Mutating a nanobody against a DUF1844 protein

The target was a DUF1844 domain-containing protein, or possibly one domain of it. Its site was a largely helical surface, where nonpolar side chains lay among histidines, serines and acidic residues. Nothing here was measured in the lab: structures and binding effects alike were computed.

The target sequence: MSDTSPAASPASHDAPQTPGFDAMTRDIADVPAVEVITTVAVHLMSAAAVNLGLAEEGEAHKDLDEARKLIQALAGLMDASATEISSFHAAPLRDGLKSLQLAFREASLVPDEPGQGPGEKYTGPVFG

The starting nanobody: EVQLVESGGGLVQPGGSLRLSCAASGFTFTLYGMSWVRQAPGKGLEWIGRITILGITYYNPSLKSLVTISRDNSKNTLYLQMNSLRAEDTATYYCARGRLGDFFGPGYGIDGLVYWGQGTTVTVSS

This is the structural model for those sequences.
Amino acid sequence: MSDTSPAASPASHDAPQTPGFDAMTRDIADVPAVEVITTVAVHLMSAAAVNLGLAEEGEAHKDLDEARKLIQALAGLMDASATEISSFHAAPLRDGLKSLQLAFREASLVPDEPGQGPGEKYTGPVFG
Amino acid sequence: EVQLVESGGGLVQPGGSLRLSCAASGFTFTLYGMSWVRQAPGKGLEWIGRITILGITYYNPSLKSLVTISRDNSKNTLYLQMNSLRAEDTATYYCARGRLGDFFGPGYGIDGLVYWGQGTTVTVSS
């Protein structure tokens, strides 16, 4: 199935204003720590995904040394923050981290031994 | 190749409920926020809502009481639950995916949606 836009007409912009725009100008003293932590985690996931070539530009942005650093940092952050991250956010973060770890292994010419991949000192070996 | 395939559409009576599904393939589902958009016959696109990779949902205020968006990462599937359907909810419903790294807020409605499904048609009629 081709990737076809279904409409020729201009998009309706009835979308609500997001709290994120206003929150991005908030005094940092007013931002809850869990919000800061989860925001950083999401940025690490995005950056790692880009360095794994998962963005629209594909291999143009692939850099496994950078991806390893970012996945390691994400896993460490999640491990250090385990009691602060709510269970609602913890599951999707774990899903994303696992996806990144598996994608890293698939992208590696010589895969790390189990337990030696990025983040695995915090998560244990990742099996696909 | 990114593929999004909607299903679950059909004929439903006013006041009824319907759950639409969107099966995703060709990309790492867990790393993308997902959106629903609809288009009534002869009308423009109307943003319904978005679910982030963290599971946080944002809705069009005019539809907020009628819809619930969810996702199941283990099945690479996005869902739209619709309740108390009315004739004006007759439309083609599309799931859509934004860009990698577009994590904040509702994704500004329809802007930034890169890949779209073919849509599934819901008709609300007695």
């Amino acid at each position: 199935m081709s990737d076809t836009s279904p409409a020729a007409s201009p998009a309706s912009h009835d979308a609500p204003q997001t709290p994120g725009f206003d929150a991005m100008t908030r005094d940092i003293a007013d931002v809850p720590a869990v919000e800061v932590i989860t925001t950083v985690a999401v940025h690490l996931m995005s950056a790692a995904a880009v360095n794994l070539g998962l963005a629209e530009e594909g291999e143009a942005h692939k850099d496994l040394d950078e991806a390893r650093k970012l996945i390691q940092a994400l896993a460490g952050l999640m491990d250090a923050s385990a009691t602060e991250i709510s269970s609602f956010h913890a599951a999707p973060l774990r899903d994303g981290l696992k996806s990144l770890q598996l994608a890293f292994r698939e992208a590696s010419l010589v895969p790390d031994e189990p337990g030696q991949g990025p983040g695995e000192k915090y998560t244990g070996p990742v099996f696909g | 190749e990114v593929q999004l395939v909607e299903s679950g559409g059909g004929l439903v009576q006013p006041g009824g409920s319907l759950r639409l599904s969107c099966a995703a393939s060709g990309f790492t589902f867990t790393l993308y926020g997902m959106s629903w958009v609809r288009q009534a016959p002869g009308k423009g696109l109307e943003w319904i809502g978005r679910i982030t990779i963290l599971g946080i949902t944002y809705y069009n205020p005019s539809l907020k009481s009628l819809v619930t968006i969810s996702r199941d990462n283990s099945k690479n599937t996005l869902y739209l639950q619709m309740n108390s359907l009315r004739a004006e909810d007759t439309a083609t419903y599309y799931c859509a995916r934004g860009r990698l790294g577009d994590f904040f807020g509702p994704g500004y409605g329809i802007d930034g949606l890169v890949y779209w499904g073919q849509g599934t048609t819901v008709t609300v009629s007695s």

Numbering runs sequentially along each chain, not by an antibody scheme. All three binding loops of the nanobody met the target. In CDR1, T30 hydrogen bonded to target S99 and L31 lay against target L100. In CDR2, I53 and L54 covered target V42, M45 and L93. In CDR3, R97 formed a salt bridge with target E56, while L100, F103 and F104 followed the target surface from T39 to A55. Each candidate was built on the best design so far, the baseline, and compared with it.

The first candidate, F103Y/G107D in CDR3, was more likely to bind, by the model, and became the baseline. F103 had rested on target V42 and S46. In a shifted pose, the tyrosine met target T39, V42 and H43 and hydrogen bonded to the histidine. A ring with a hydroxyl may have suited this partly polar spot, though G107D could have contributed without any steady contact.

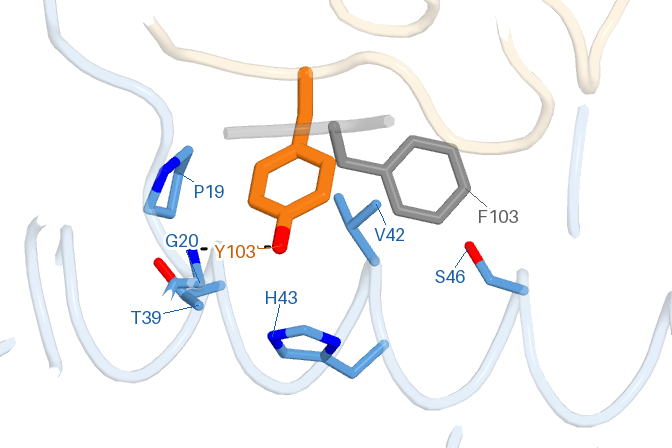
F103Y near target T39, V42 and H43, with the old side chain in gray, the new one in orange and target residues in blue. Here and below, any dashes link polar atoms that lie close in one sampled model; the text follows the consensus of the predictions, so the two can differ.

T30L/L54D was predicted to bind more weakly. Leucine at binder position 30 gave up threonine's hydrogen bond to target S99 and its contact with D95. In CDR2, aspartate gained hydrogen bonds to target H89 but left V42, and framework N73 lost hold of target D95. The new polar contacts apparently did not repay these losses.

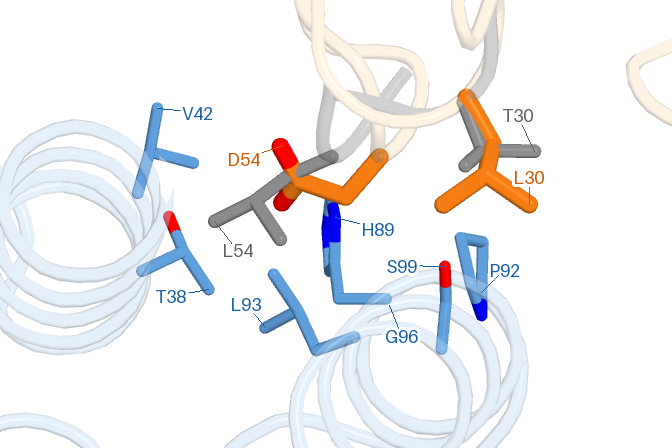
L54D and T30L near target V42, H89 and S99, with the old binder laid onto the new pose.

Y59L/P106N came out inferior by the score. Binder position 59, in CDR2, had no steady contact with either side chain, and P106 in CDR3 had only grazed target Q17 and T18, which asparagine did not retain. The contacts explained little, although removing a rigid proline might have loosened the loop.

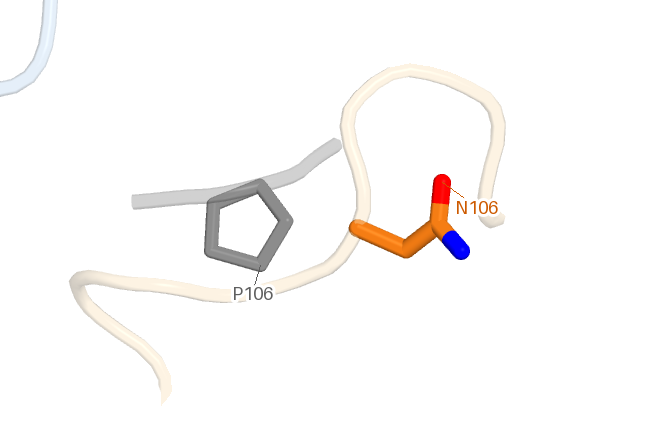
P106N, with the old binder laid onto the new pose.

G98D/G101N replaced two CDR3 glycines and was far less likely to bind, by the model. The new residues only brushed target E56 and S46, much as the glycines had. The pose moved, however, separating binder N73 from target D95 and binder Y103 from target V42. The loop may have been distorted, or the new acid repelled by target E56.

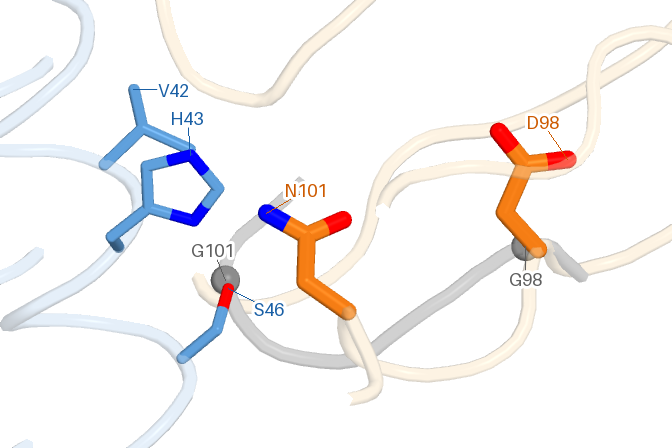
G101N and G98D near target V42, H43 and S46, with the old binder laid onto the new pose.

With L31K/Y58F, predicted binding was far weaker, and the nanobody could not be placed reliably. Binder L31 had sat loosely among target M45, A49, L54, G96 and L100, while Y58 in CDR2 had no steady partner. A charged lysine in those nonpolar surroundings seemed the likelier problem, since taking a charge out of water is costly.

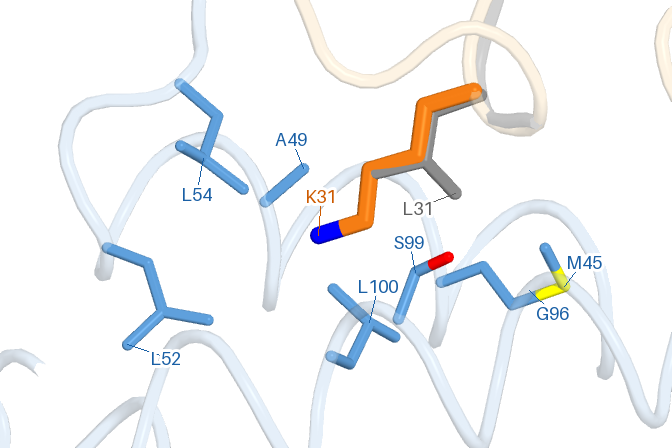
L31K among target M45, A49 and L100, with the variant laid onto the earlier pose.

Y103F/G105S was inferior by the score. Without its hydroxyl, binder residue 103 lost the hydrogen bond to target H43 and its packing against T39 and H43, keeping V42. The neighboring CDR3 serine, like the glycine before it, found no lasting contact. This suggested that tyrosine was useful in this baseline.

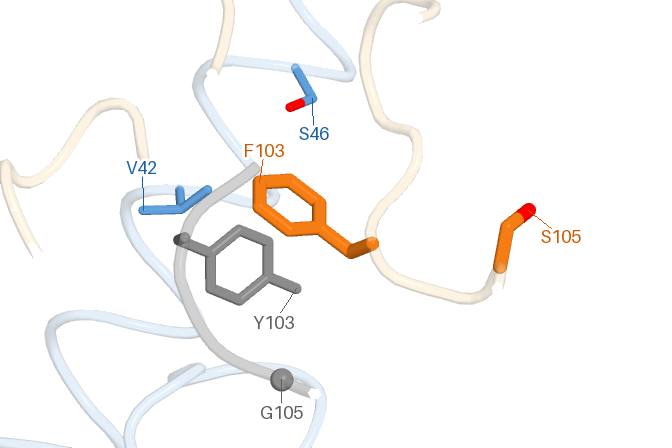
Y103F and G105S with target V42 and S46, the old binder laid onto the new pose.

The model rated T30N/I53W far less likely to bind and settled on no dependable pose. Binder I53 had fitted against target V42, where tryptophan's double ring may have been too bulky. Replacing binder T30 also put its bond to target S99 at risk, so either mutation could have been responsible.

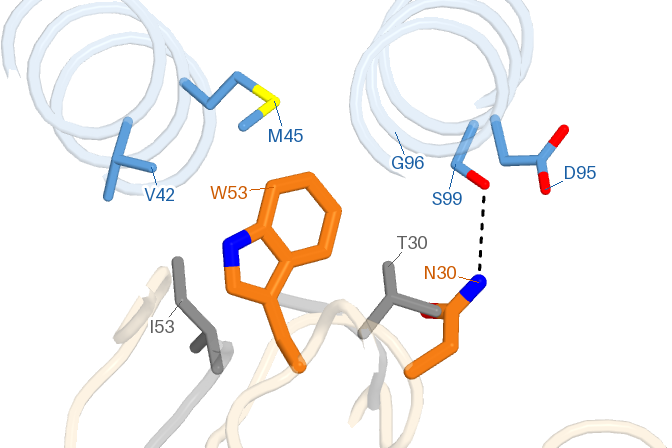
I53W and T30N near target V42, M45, D95 and S99.

L54I/G55E, in CDR2, was far inferior by the score. Isoleucine kept target L93 and gained T38 and a backbone hydrogen bond to H89, but lost leucine's packing against V42 and H89. Glutamate reached target P92, where glycine had skimmed F88, and binder Y103 lost its bond to target H43. Branching closer to the backbone, or losing a flexible glycine, may have spoiled the loop's fit.

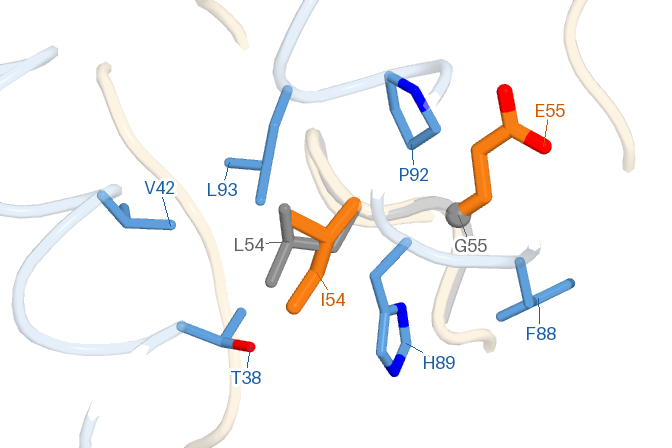
L54I and G55E near target T38, H89, P92 and L93, with the old binder laid onto the new pose.

Y32F/I56D was predicted to bind more tightly, and both mutations joined the baseline. Binder I56 had made only glancing contact with target F88 and H89, whereas aspartate hydrogen bonded to H89, plausibly a better match for a histidine. In CDR1, phenylalanine gave up tyrosine's bonding to the backbone of target L54 and E56. As the pose adjusted, binder L31 settled against target G96 and L100, and binder L100 against target V50. The bond from binder Y103 to target H43 disappeared, so it was evidently dispensable here.

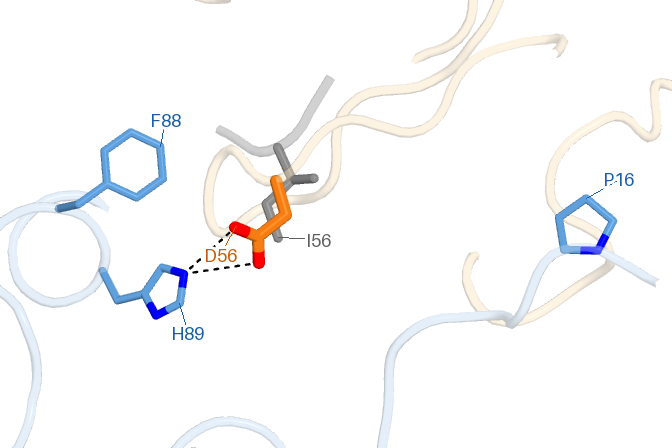
I56D beside target F88 and H89.

I53Y/Y58I proved far inferior by the score, with no trustworthy placement on the target. In the baseline, binder I53 touched target V42 and M45, and binder Y58 lay on target P19. The result echoed the tryptophan candidate and suggested little room for an aromatic ring at 53, although losing the ring at 58 may also have mattered.

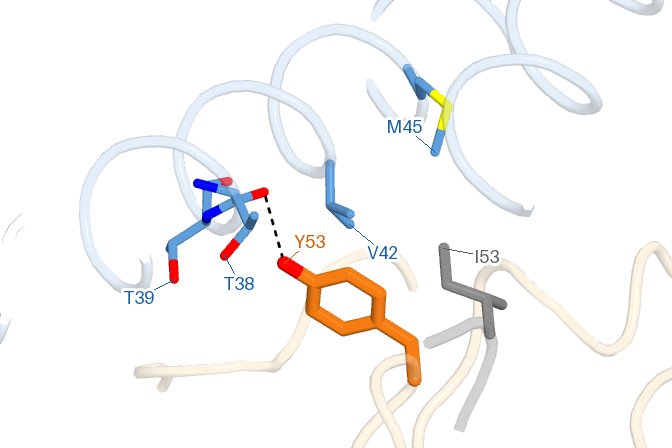
I53Y near target T38, T39, V42 and M45.

For Y58I/L100A, the prediction was weaker binding. Isoleucine lost the tyrosine's contact with target P19. In CDR3, leucine had spanned target A49, V50 and A55, but alanine reached only A55. Both mutations removed nonpolar contact, a likely cause of the decline. Because a pose survived Y58I here, I53Y looked the more disruptive part of the preceding pair.

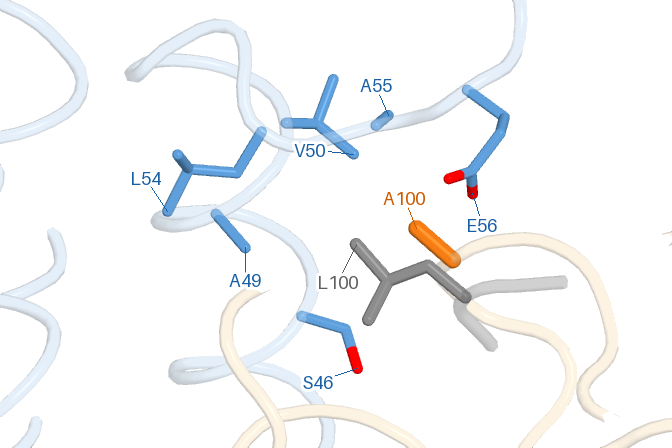
L100A beside target A49, V50 and A55.

I53V/D56T was less likely to bind, by the model. The smaller valine still met target V42 and M45, but threonine lost aspartate's hydrogen bond to target H89 and hardly reached that residue. Binder Y115 also came away from target E56. The lost hydrogen bond offered the simplest explanation, without clearing the valine.

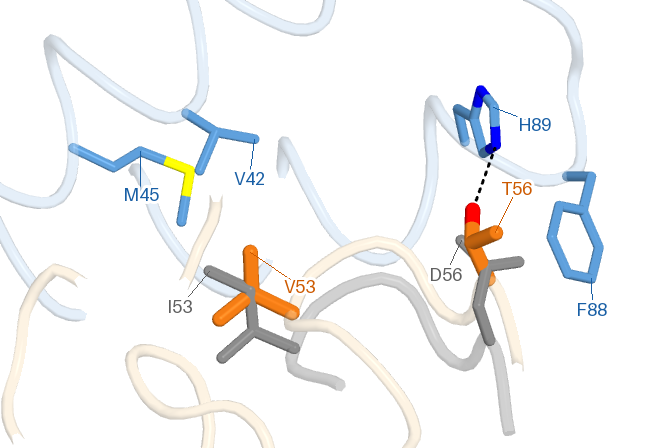
I53V and D56T near target V42, M45, F88 and H89.

I53L/G98L was about level by the score, so the baseline stayed. Leucine at binder position 53 held target V42 but not M45, and leucine at 98 brushed target E56, where glycine had no steady contact. Position 53 seemed to accept an aliphatic residue of similar size, and position 98 evidently did not require glycine.

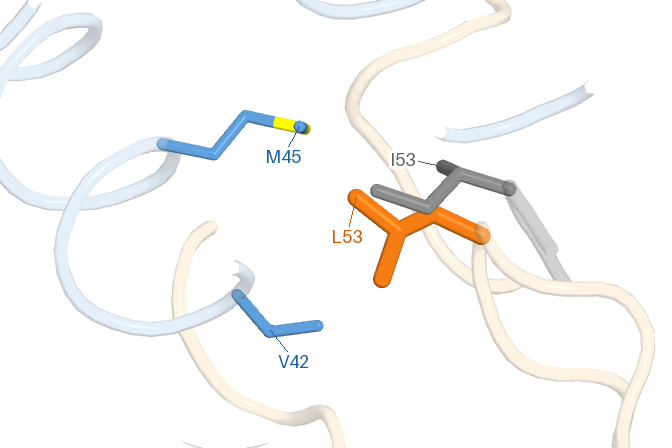
I53L beside target V42 and M45.

L31Q/F32N, in CDR1, was predicted to bind far more weakly and yielded no reliable pose. Binder L31 had rested against target G96 and L100, with F32 lightly touching target L54. Both replacements were polar but neutral, which suggested that losing hydrophobic character here could hurt even without adding a charge.

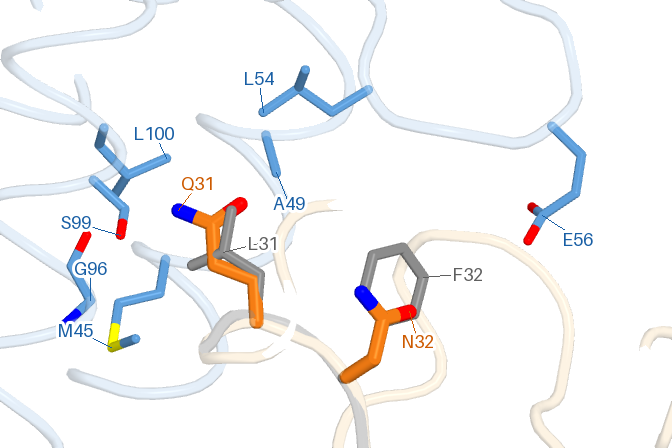
L31Q and F32N near target L54, G96 and L100, with the variant laid onto the earlier pose.

Y103F/F104V left predicted binding about the same and was not kept. Phenylalanine at binder position 103 retained target V42 and added S46. Valine kept only target H43, where F104 had also covered P19, G20 and V42. With no hydrogen bond left to lose, the tyrosine may have mattered less than before, but the contacts did not explain why shrinking residue 104 was tolerated.

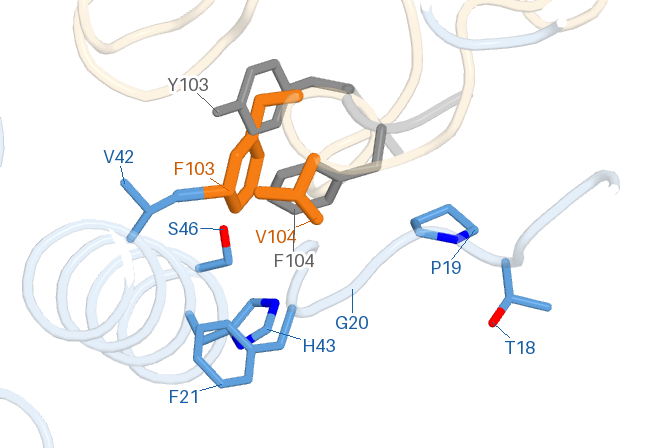
F104V and Y103F near target P19, G20, V42, H43 and S46.

T30S/I110F was about as likely to bind as the baseline, by the model, and was also left behind. Serine preserved threonine's contact with target D95 and its hydrogen bond to S99, suggesting that the hydroxyl mattered more than the methyl group. Binder position 110, in CDR3, made no steady contact before or after.

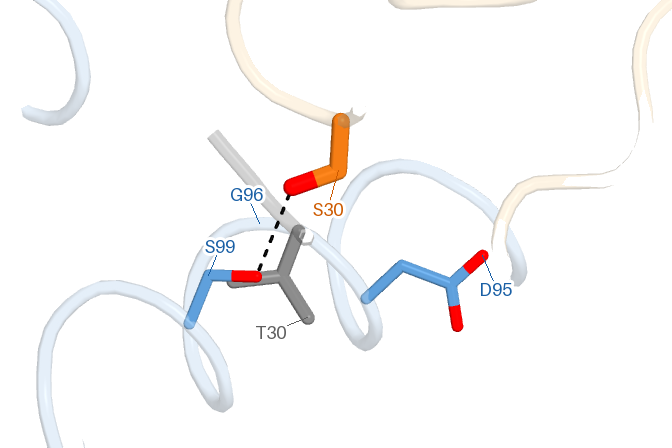
T30S beside target D95, G96 and S99.

T52N/G105S was superior by the score and became the baseline. In CDR2, asparagine lightly touched target P19, where threonine had no steady contact. In CDR3, serine turned glycine's faint contact with target T18 into a backbone hydrogen bond. Binder Y103 gained target G20 and binder F104 gained target M24, so a closer fit to the target's N-terminal segment may have been the benefit. G105S had earlier appeared in an inferior candidate, so any value it had may have depended on the surrounding residues.

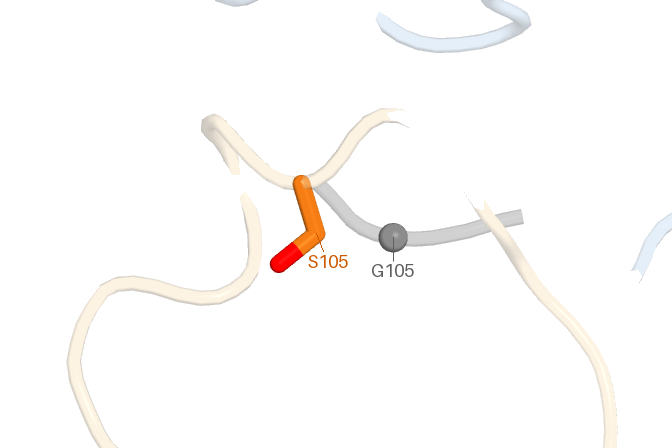
G105S, with the old binder laid onto the new pose.

T28L/L31D, in CDR1, was far less likely to bind, by the model. Binder position 28 stayed in marginal contact around target L54 and S99, while aspartate lost leucine's packing against target M45 and L100. The pose shifted, breaking the salt bridge from binder R97 to target E56 and lifting binder Y58 off target P19. As with lysine and glutamine, a polar residue at 31 seemed poorly matched to this patch.

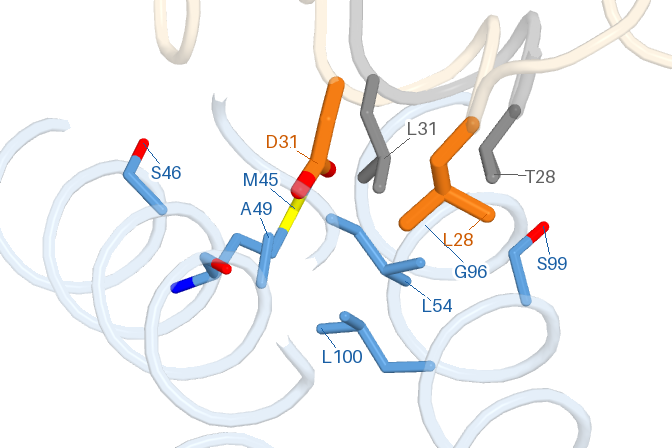
L31D and T28L near target M45, S99 and L100, with the old binder laid onto the new pose.

The best design overall carried Y32F/T52N/I56D/F103Y/G105S/G107D. It was predicted to bind far more tightly than the starting nanobody, and its interface was modelled with confidence.

Its sequence: EVQLVESGGGLVQPGGSLRLSCAASGFTFTLFGMSWVRQAPGKGLEWIGRINILGDTYYNPSLKSLVTISRDNSKNTLYLQMNSLRAEDTATYYCARGRLGDYFSPDYGIDGLVYWGQGTTVTVSS

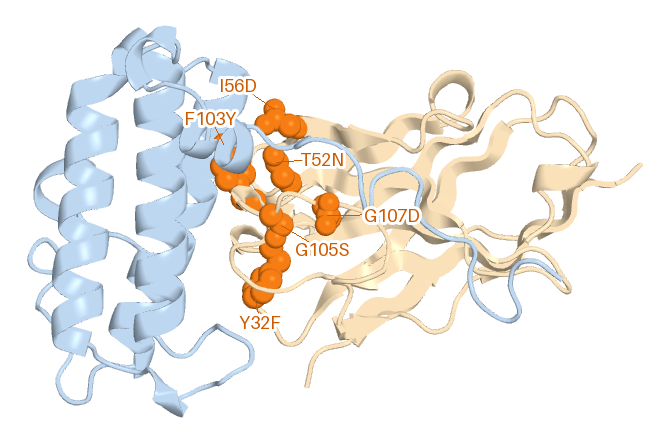
The final complex, with the target in pale blue, the binder in pale orange and side chains that differ from the start as orange spheres.

Against this target, the predictions favored medium-sized aliphatic side chains on the helical surface: binder L31 against target M45 and L100, binder I53 (or leucine) against target V42, binder L54 against target V42, H89 and L93, and binder L100 across target A49, V50 and A55. Around these they favored matched polar partners: a small hydroxyl residue at binder position 30 for target S99, and aspartate at 56 for target H89. Binder N73 and R97 paired with target D95 and E56, though neither was mutated.

The favored design also engaged the target's N-terminal segment, from Q17 to M24, through binder Y58, Y103, F104, S105, P106 and Y108. Rings supplied much of that contact, although 103 and 104 tolerated a smaller pair in one baseline.

Since mutations came in pairs, lessons about single positions remained inferences. The clearest things to avoid were polar or charged residues at binder position 31 and large aromatics at 53. The predictions also went against candidates that replaced binder L54, shortened binder L100, or put polar side chains in place of binder G55 or G101.